Client: The target is the PA14 domain of probable beta-glucosidase J from Emericella nidulans.

Target sequence: TGERGYTFRVYTEPATYEDRQPVDVLHMTNSCAFLMDYSHPKISGDTYYATLEGRFEPTESGVYELGLTVAGTGLLYIDGELVIDNKTKQRHGTSFFGIGTVEERGERYLEAGRQHHVFVEYSTAPTSNLKHHGVVSFGPGGVRLGGCRKLDAETAIKQAV

Starting minibinder: SRRQIRRLRELVERLVRMLGPTPEGEDFARRAMEAAERGDPNLAVRIIFAQLVRSGVISQEELGVLVDAYERSPRRNPLRYAINLLRLVLRRNQ

Here is the predicted structure of the unmutated complex.
């Protein structure tokens, strides 16, 4: 359904660059983009920037606990408001086969029957949070979203966020 | 375990034969098995995923689905996952 469709756009410029244009667009069937052996002629090296964007229409209103796991950095916005910062202070985890973070979590009230805008700002650019200085190798980029209503965790996870 | 590593080697070799042996395929097999044998099965899985995408057996979009499924499993074991993944791939392409 449209609730499960997300668009992953790849850029050579950071999010602060006005009028940037994507160099590649990938259409995801779920909220997980894990790129292995990904290359594009316009991307030199391992650093790129991306967005993951879609809509989520819950069947029940309530406070949802959302999750964001990255191999890189990520900021999750819902309806334009920052809900999860997996960039400024990150915790290394076992996700993405050893190169990703723990799942960072945040809460947001969502209304049934409304199309909520889901937006992730993602980057593979190295930061001191994920790598020691002097380490030059990158793992592949990856972004995974998760979520569930706090009062009905098993049911809400299956609603594509 | 040594049994899982032997099983993985069998499956990696079968994948190389299925795709047609090439220097790239032999290099993939060597790198994947070296990672597994030295106790880094996470790296072995990443090498296998890269080869499956490069060879066109799975797409980047399908990779996201497969990774999401692994991340949701309650007992995540990368070596067992690699074995099961390769069994699925080989079965689908016979």

Consultant: Every structure and change in binding discussed here is a prediction, not a measurement.

Client: Is binding impaired by the binder swaps N42F and Q60K together?

Consultant: Yes, it's predicted to be severely impaired. In the starting binder, N42 rests against target F97, while Q60 touches target L35 and hydrogen-bonds to the backbone of target M36. This candidate can't be placed reliably on the target, so contacts can't show which swap is responsible. The starting design remains the baseline until a candidate improves on it.

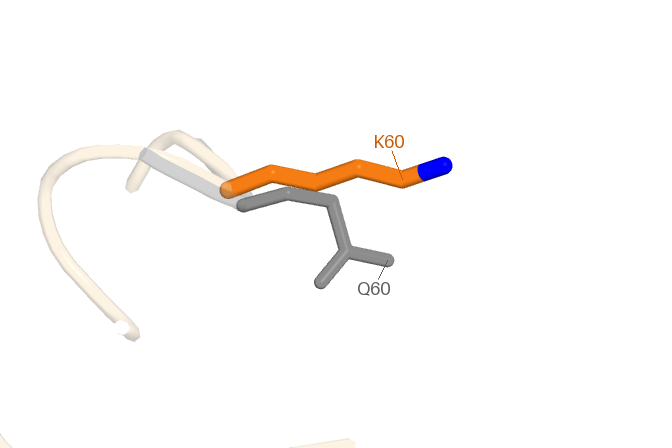
Q60K with the old binder overlaid on the new pose, old side chain gray and new orange; no target residue, otherwise blue, is near enough to draw. Here and below, any dashes link polar atoms that lie close in one sampled model; only those that persist from model to model count as bonds in the text.

Client: Is E61W harmful or helpful?

Consultant: Harmful, by prediction. On binder helix 4, E61 only grazes target L26, H27 and M28, whereas tryptophan settles against target F8, L26 and M28. However, binder D68 loses its salt bridge to target R144, and binder F49 leaves target M36. Accommodating the large ring may cost more than it gains.

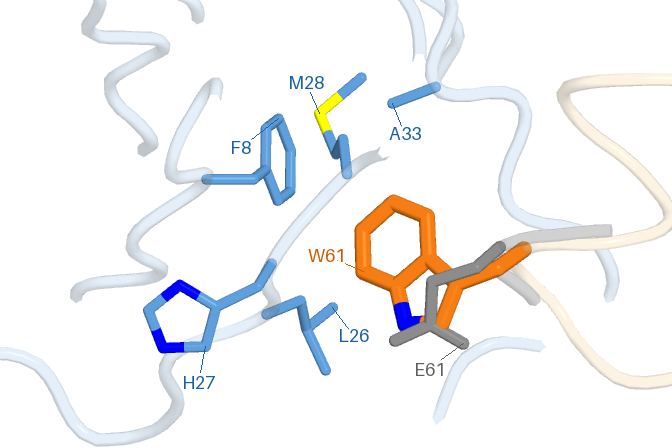
E61W beside target F8, L26, H27 and M28.

Client: Can you tell me whether V45T with Q60N improves affinity?

Consultant: No, predicted affinity drops. Both new side chains keep the old contacts: binder 45, on helix 3, with target F97, and binder 60 with target L35 and the M36 backbone. Packing rearranges elsewhere and the salt bridge from binder D68 to target R144 disappears, which may matter, but neither swap can be singled out.

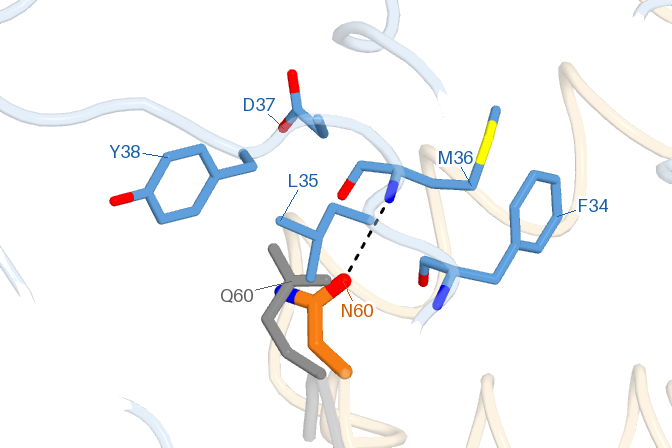
Q60N beside target F34, L35 and M36.

Client: Would you expect R7E with Q60N to loosen the binder's hold?

Consultant: Yes, the modelled hold loosens. Binder position 7, on helix 1, has no stable target contact with either charge. Binder N60 still touches target L35 but lacks glutamine's hydrogen bond to the target M36 backbone, a possible contributor.

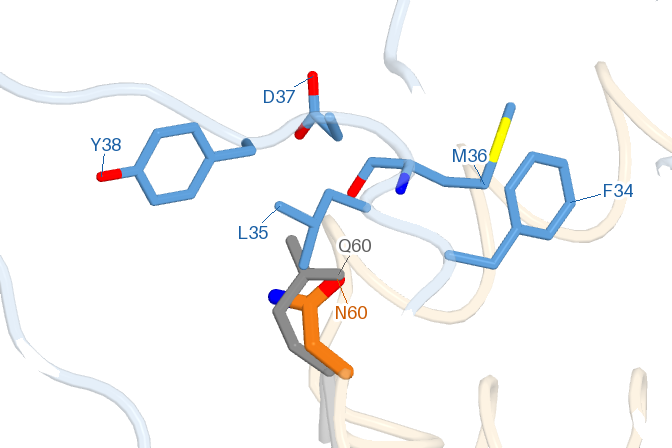
Q60N with the target stretch from F34 to Y38.

Client: We're deciding what to keep. Should the Q60W candidate bind worse than the baseline?

Consultant: Yes, it's predicted to bind worse. The binder sits differently on the target, and W60 finds no lasting partner. Tryptophan is much larger than glutamine and lacks its amide, so it probably fits poorly beside target L35 and the M36 backbone.

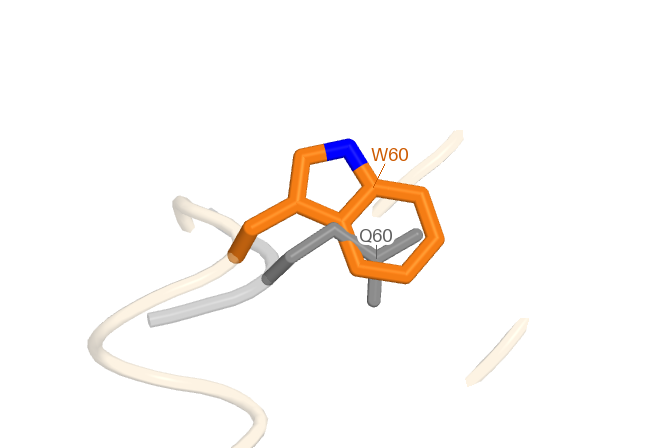
Q60W with the old binder overlaid on the new pose and no target residue near enough to draw.

Client: Is binding impaired by V67M?

Consultant: Yes, impaired, according to the prediction. Binder V67, on helix 4, nestles among target C32, F34, F96 and F97. With methionine, the binder adopts another pose and those contacts vanish. This hydrophobic patch seems to suit a compact branched side chain better than a long one.

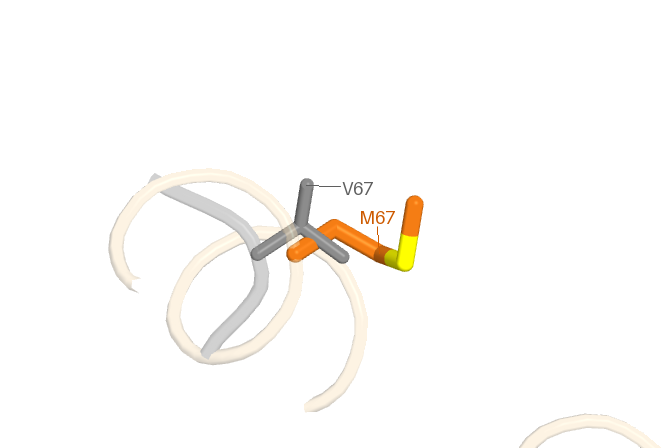
V67M with the old binder superimposed on the new pose and no target residue within drawing range.

Client: Is L43V with V65E harmful or helpful?

Consultant: Neither, in the prediction, so neither swap is kept. Binder 43 has no consistent target contact either way. Binder V65 merely brushes target T29 and N30, while glutamate hydrogen-bonds to T29. Binder D68 also gains a salt bridge to target K158, but binder F49 leaves target M36. Added polar contacts may bring little because they compete with water.

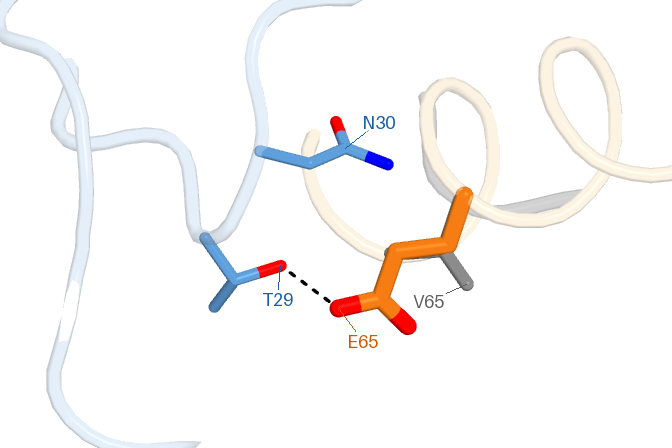
V65E beside target T29 and N30.

Client: Can you tell me whether R31Q with Q60N improves affinity?

Consultant: Yes, predicted affinity improves slightly, and this becomes the baseline. Binder 31, on helix 2, has no regular target partner before or after. Binder 60 keeps target L35 but loses its hydrogen bond to the M36 backbone, while binder L63 now reaches L35 too. These contacts don't clearly explain the gain, and Q60N also appears in losing candidates.

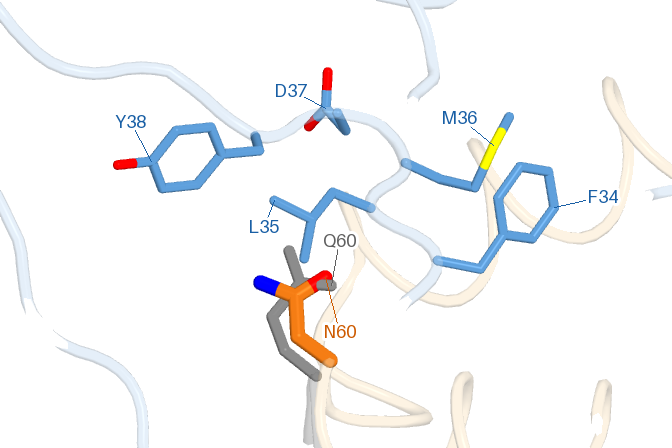
Q60N near target L35, M36 and D37.

Client: Would you expect V45T, F49A, E71D and Y81F together to loosen the hold?

Consultant: No, the computed hold tightens, and all four join the baseline. On binder helix 4, D71 keeps glutamate's contact with target S95 and hydrogen bond to the F96 backbone, and adds a salt bridge to target R144. Binder T45 and F81, the latter on helix 5, stay against target F97. Binder 49 gives up that ring and now only skims target M36. The shorter acid may position its charge better, though no swap is isolated.

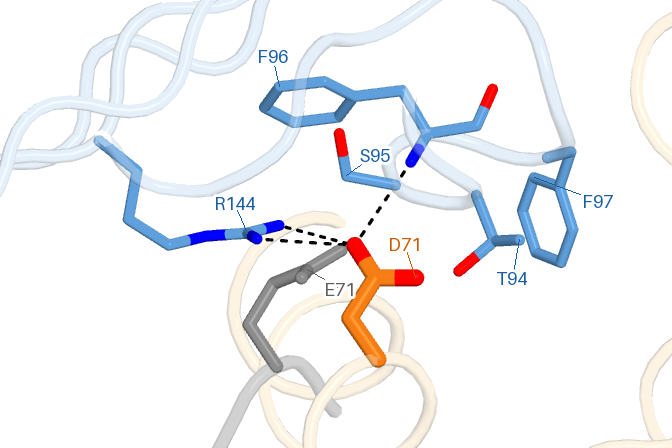
E71D beside target S95, F96 and R144.

Client: Should the I47W candidate bind worse than this baseline?

Consultant: No, it's expected to bind about the same, and isn't carried forward. Isoleucine and tryptophan at this binder helix 3 position both lean on target F138, so the extra bulk seems to add little.

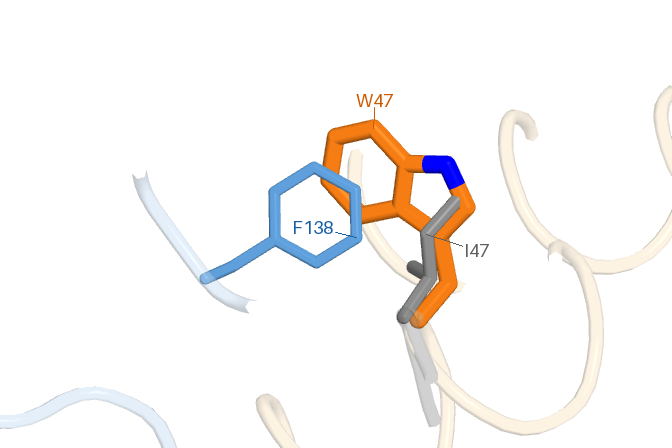
I47W beside target F138.

Client: Is binding impaired by Y70F with D71Q?

Consultant: Yes, predicted binding is greatly impaired. Binder 70 still touches target F97 without its hydroxyl. Binder Q71 keeps the hydrogen bond to the target F96 backbone and touches target R144, but a neutral amide cannot form the salt bridge. Lost charge is a plausible cause, although Y70F may contribute.

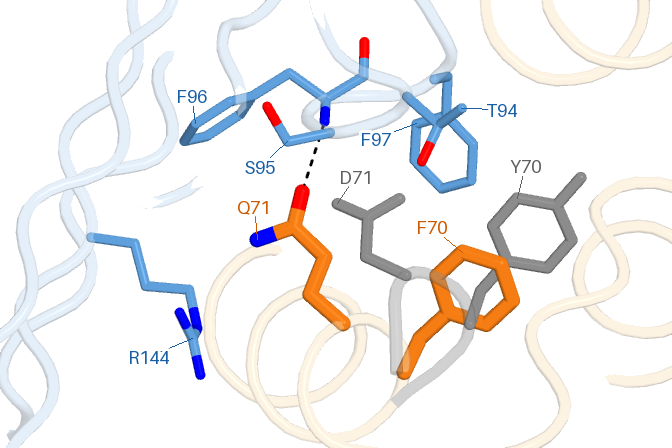
D71Q and Y70F beside target F96, F97 and R144.

Client: Is T45F with L63M harmful or helpful?

Consultant: Probably harmful, though the prediction is uncertain. Binder F45 meets target F97 as threonine does. On binder helix 4, M63 retains leucine's contact with target F34 but not M36. Binder R46 also loses its hydrogen bond to the target F97 backbone, perhaps because its enlarged neighbour crowds it.

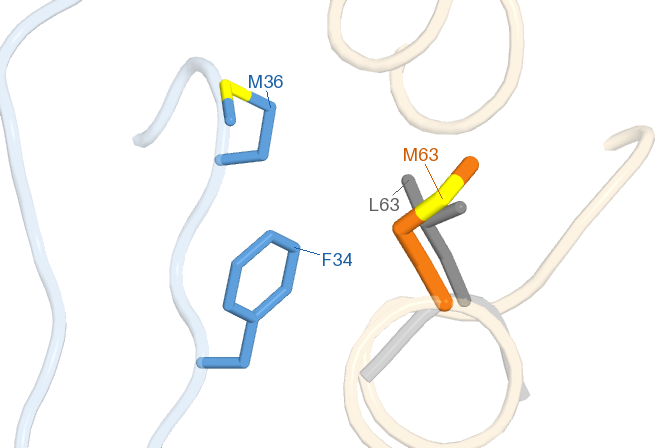
L63M beside target F34 and M36.

Client: Can you tell me whether N60V improves affinity?

Consultant: No, computed affinity drops. In the current baseline, binder N60 touches target F34, L35 and M36 and hydrogen-bonds to the M36 backbone. Valine keeps F34 and L35, with a backbone-to-backbone hydrogen bond to F34, but loses M36, as do binder A50, V53 and L63. A polar side chain here may help seat the binder against that methionine.

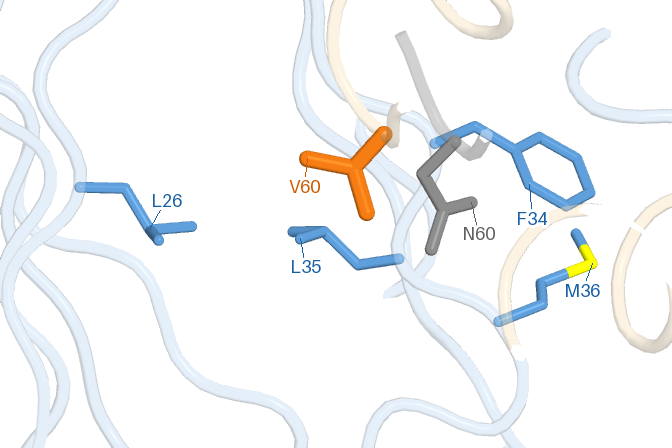
N60V beside target F34, L35 and M36.

Client: Would you expect T45F, L63M, V67Y and D71Y together to loosen the hold?

Consultant: Yes, the predicted hold loosens greatly. Binder F45 stays on target F97, while binder M63 loses target M36. Binder Y67 takes over the hydrogen bond to the target F96 backbone from position 71, where tyrosine cannot salt-bridge to target R144. The pose shifts, and binder R46 leaves target F97. The added rings may overfill this region, but the effects can't be separated.

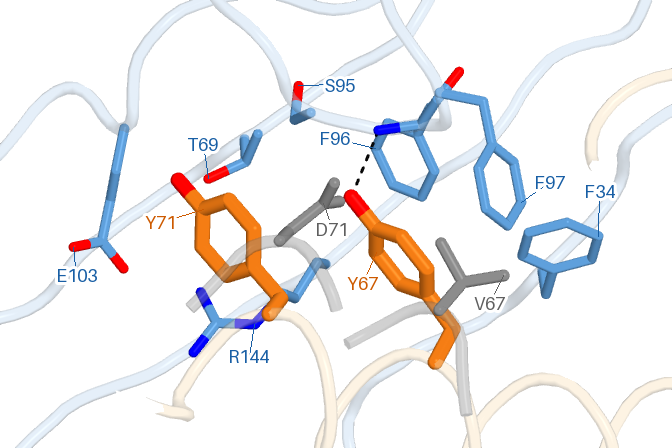
V67Y and D71Y among target F34, S95, F96, F97 and R144.

Client: Should the candidate with T45W and E61L bind worse than the baseline?

Consultant: Yes, far worse, by prediction. In the baseline, binder T45 touches target F97 and binder E61 hydrogen-bonds to target T29. Tryptophan may be too bulky, and leucine's side chain cannot make that bond, but without a dependable pose these are guesses.

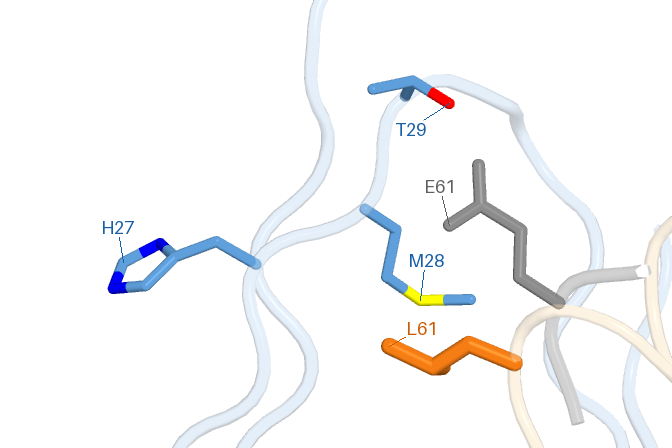
E61L with target H27, M28 and T29.

Client: Is binding impaired by R46Y with R54N?

Consultant: Yes, modelled binding is badly impaired. On binder helix 3, R46 lies against target F97 and I99 and hydrogen-bonds to the F97 backbone. Tyrosine touches target M36, F97, V135 and P140 but loses that bond. At binder 54, the salt bridge to target D37 gives way to a hydrogen bond, plus contact with target F138. The new packing apparently cannot replace the arginines' polar interactions.

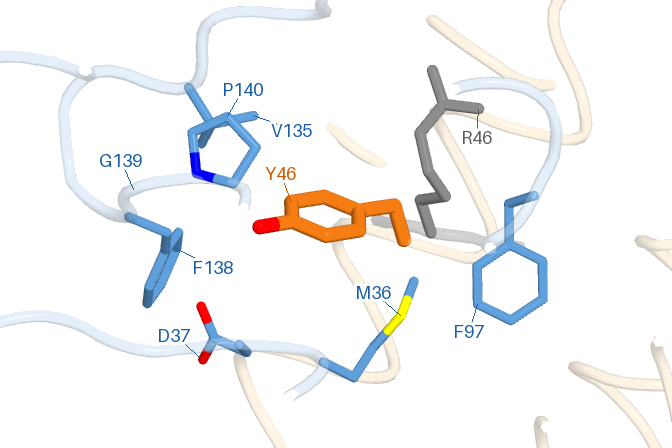
R46Y among target M36, F97, V135 and P140.

Client: Is the reversion N60Q harmful or helpful?

Consultant: Harmful, the prediction says. Glutamine retains target L35, M36 and the backbone hydrogen bond, but loses target F34, and binder V53 comes away from target M36. As a lone swap, this shows asparagine is favored in the current baseline, possibly because its shorter reach draws the surfaces closer.

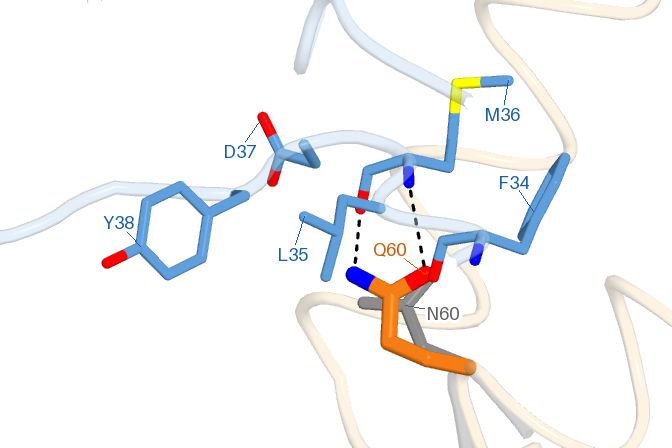
N60Q beside target F34, L35 and M36.

Client: Can you tell me whether Q31R, L52V, D71E and N77D together improve affinity?

Consultant: No, expected affinity drops. Binder 52 and 77 have no persistent target contacts before or after, and binder 31 loses only a glancing touch of target F138. Binder E71 still reaches target S95, R144 and the F96 backbone, but forms no salt bridge. That suggests length matters alongside charge, although binder N60 also loses its hydrogen bond to target M36.

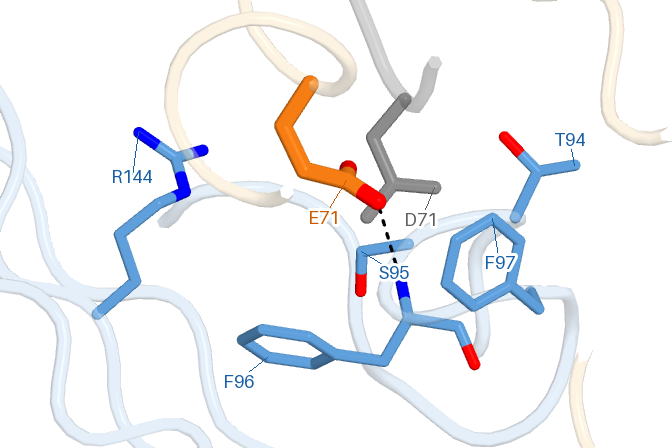
D71E beside target S95, F96 and R144.

Client: Would you expect A49M to loosen the hold?

Consultant: No, it's predicted to tighten it, and the swap is kept. On binder helix 3, alanine hardly reaches target M36, whereas methionine lies against both target M36 and F97. Binder V67 gains target F96 and binder P78 gains target F97, though binder L63 loses target M36. The flexible hydrophobic chain probably fills space that alanine leaves empty.

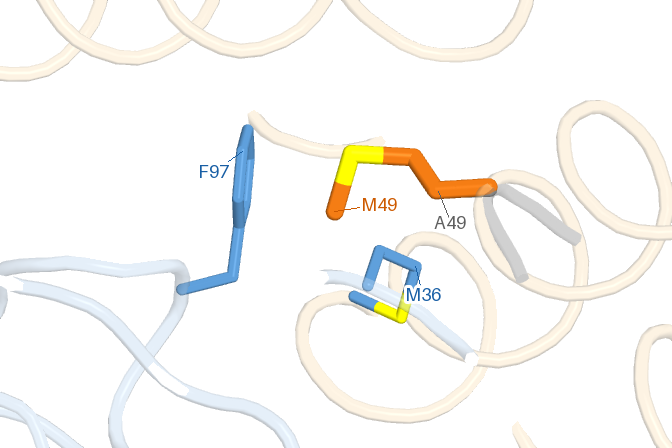
A49M beside target M36 and F97.

Client: Which design comes out best overall?

Consultant: The one carrying R31Q, V45T, F49M, Q60N, E71D and Y81F relative to the start. It's predicted to bind far better than the starting design, with a confidently modelled interface.

Final sequence: SRRQIRRLRELVERLVRMLGPTPEGEDFARQAMEAAERGDPNLATRIIMAQLVRSGVISNEELGVLVDAYDRSPRRNPLRFAINLLRLVLRRNQ

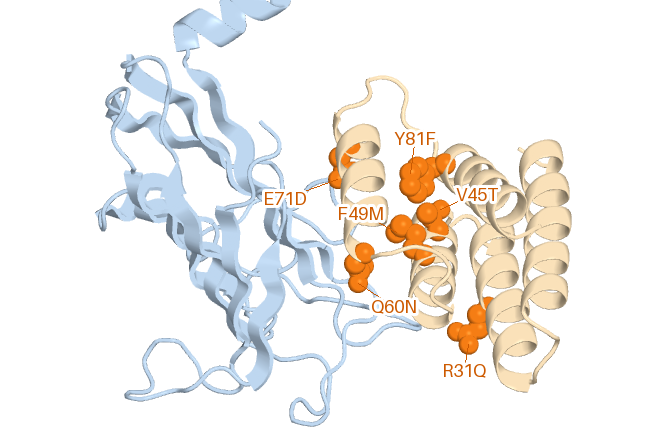
The whole final complex, target pale blue and binder pale orange, with side chains that differ from the start as orange spheres.

Client: What does this target want from a binder?

Consultant: The predictions favor close hydrophobic packing around target F97, F34 and M36, chiefly from binder helices 3 and 4. Binder N42, T45, R46, M49, V67, Y70, P78 and F81 surround target F97. Binder M49, A50 and V53 cover target M36, while binder L63 and V67 meet target F34. Lone swaps support methionine over alanine at binder 49, compact valine over methionine at 67, and a short amide at 60 that can bond to the target M36 backbone.

They also favor well-placed polar partners around that core, though this evidence comes from combined swaps. A short acid at binder 71 engages target R144 and the F96 backbone, arginine at binder 46 bonds to the target F97 backbone, and arginine at binder 54 pairs with target D37.

The predictions argue against removing those charges or adding bulk simply to make more contact. Candidates with new aromatic rings at binder 42, 45, 46, 60, 61, 67 or 71 fare worse or probably worse, though mostly alongside other swaps. Extra size seems to pay where there is room to fill, as at binder 49, and where the backbone hydrogen bonds and salt bridges stay intact.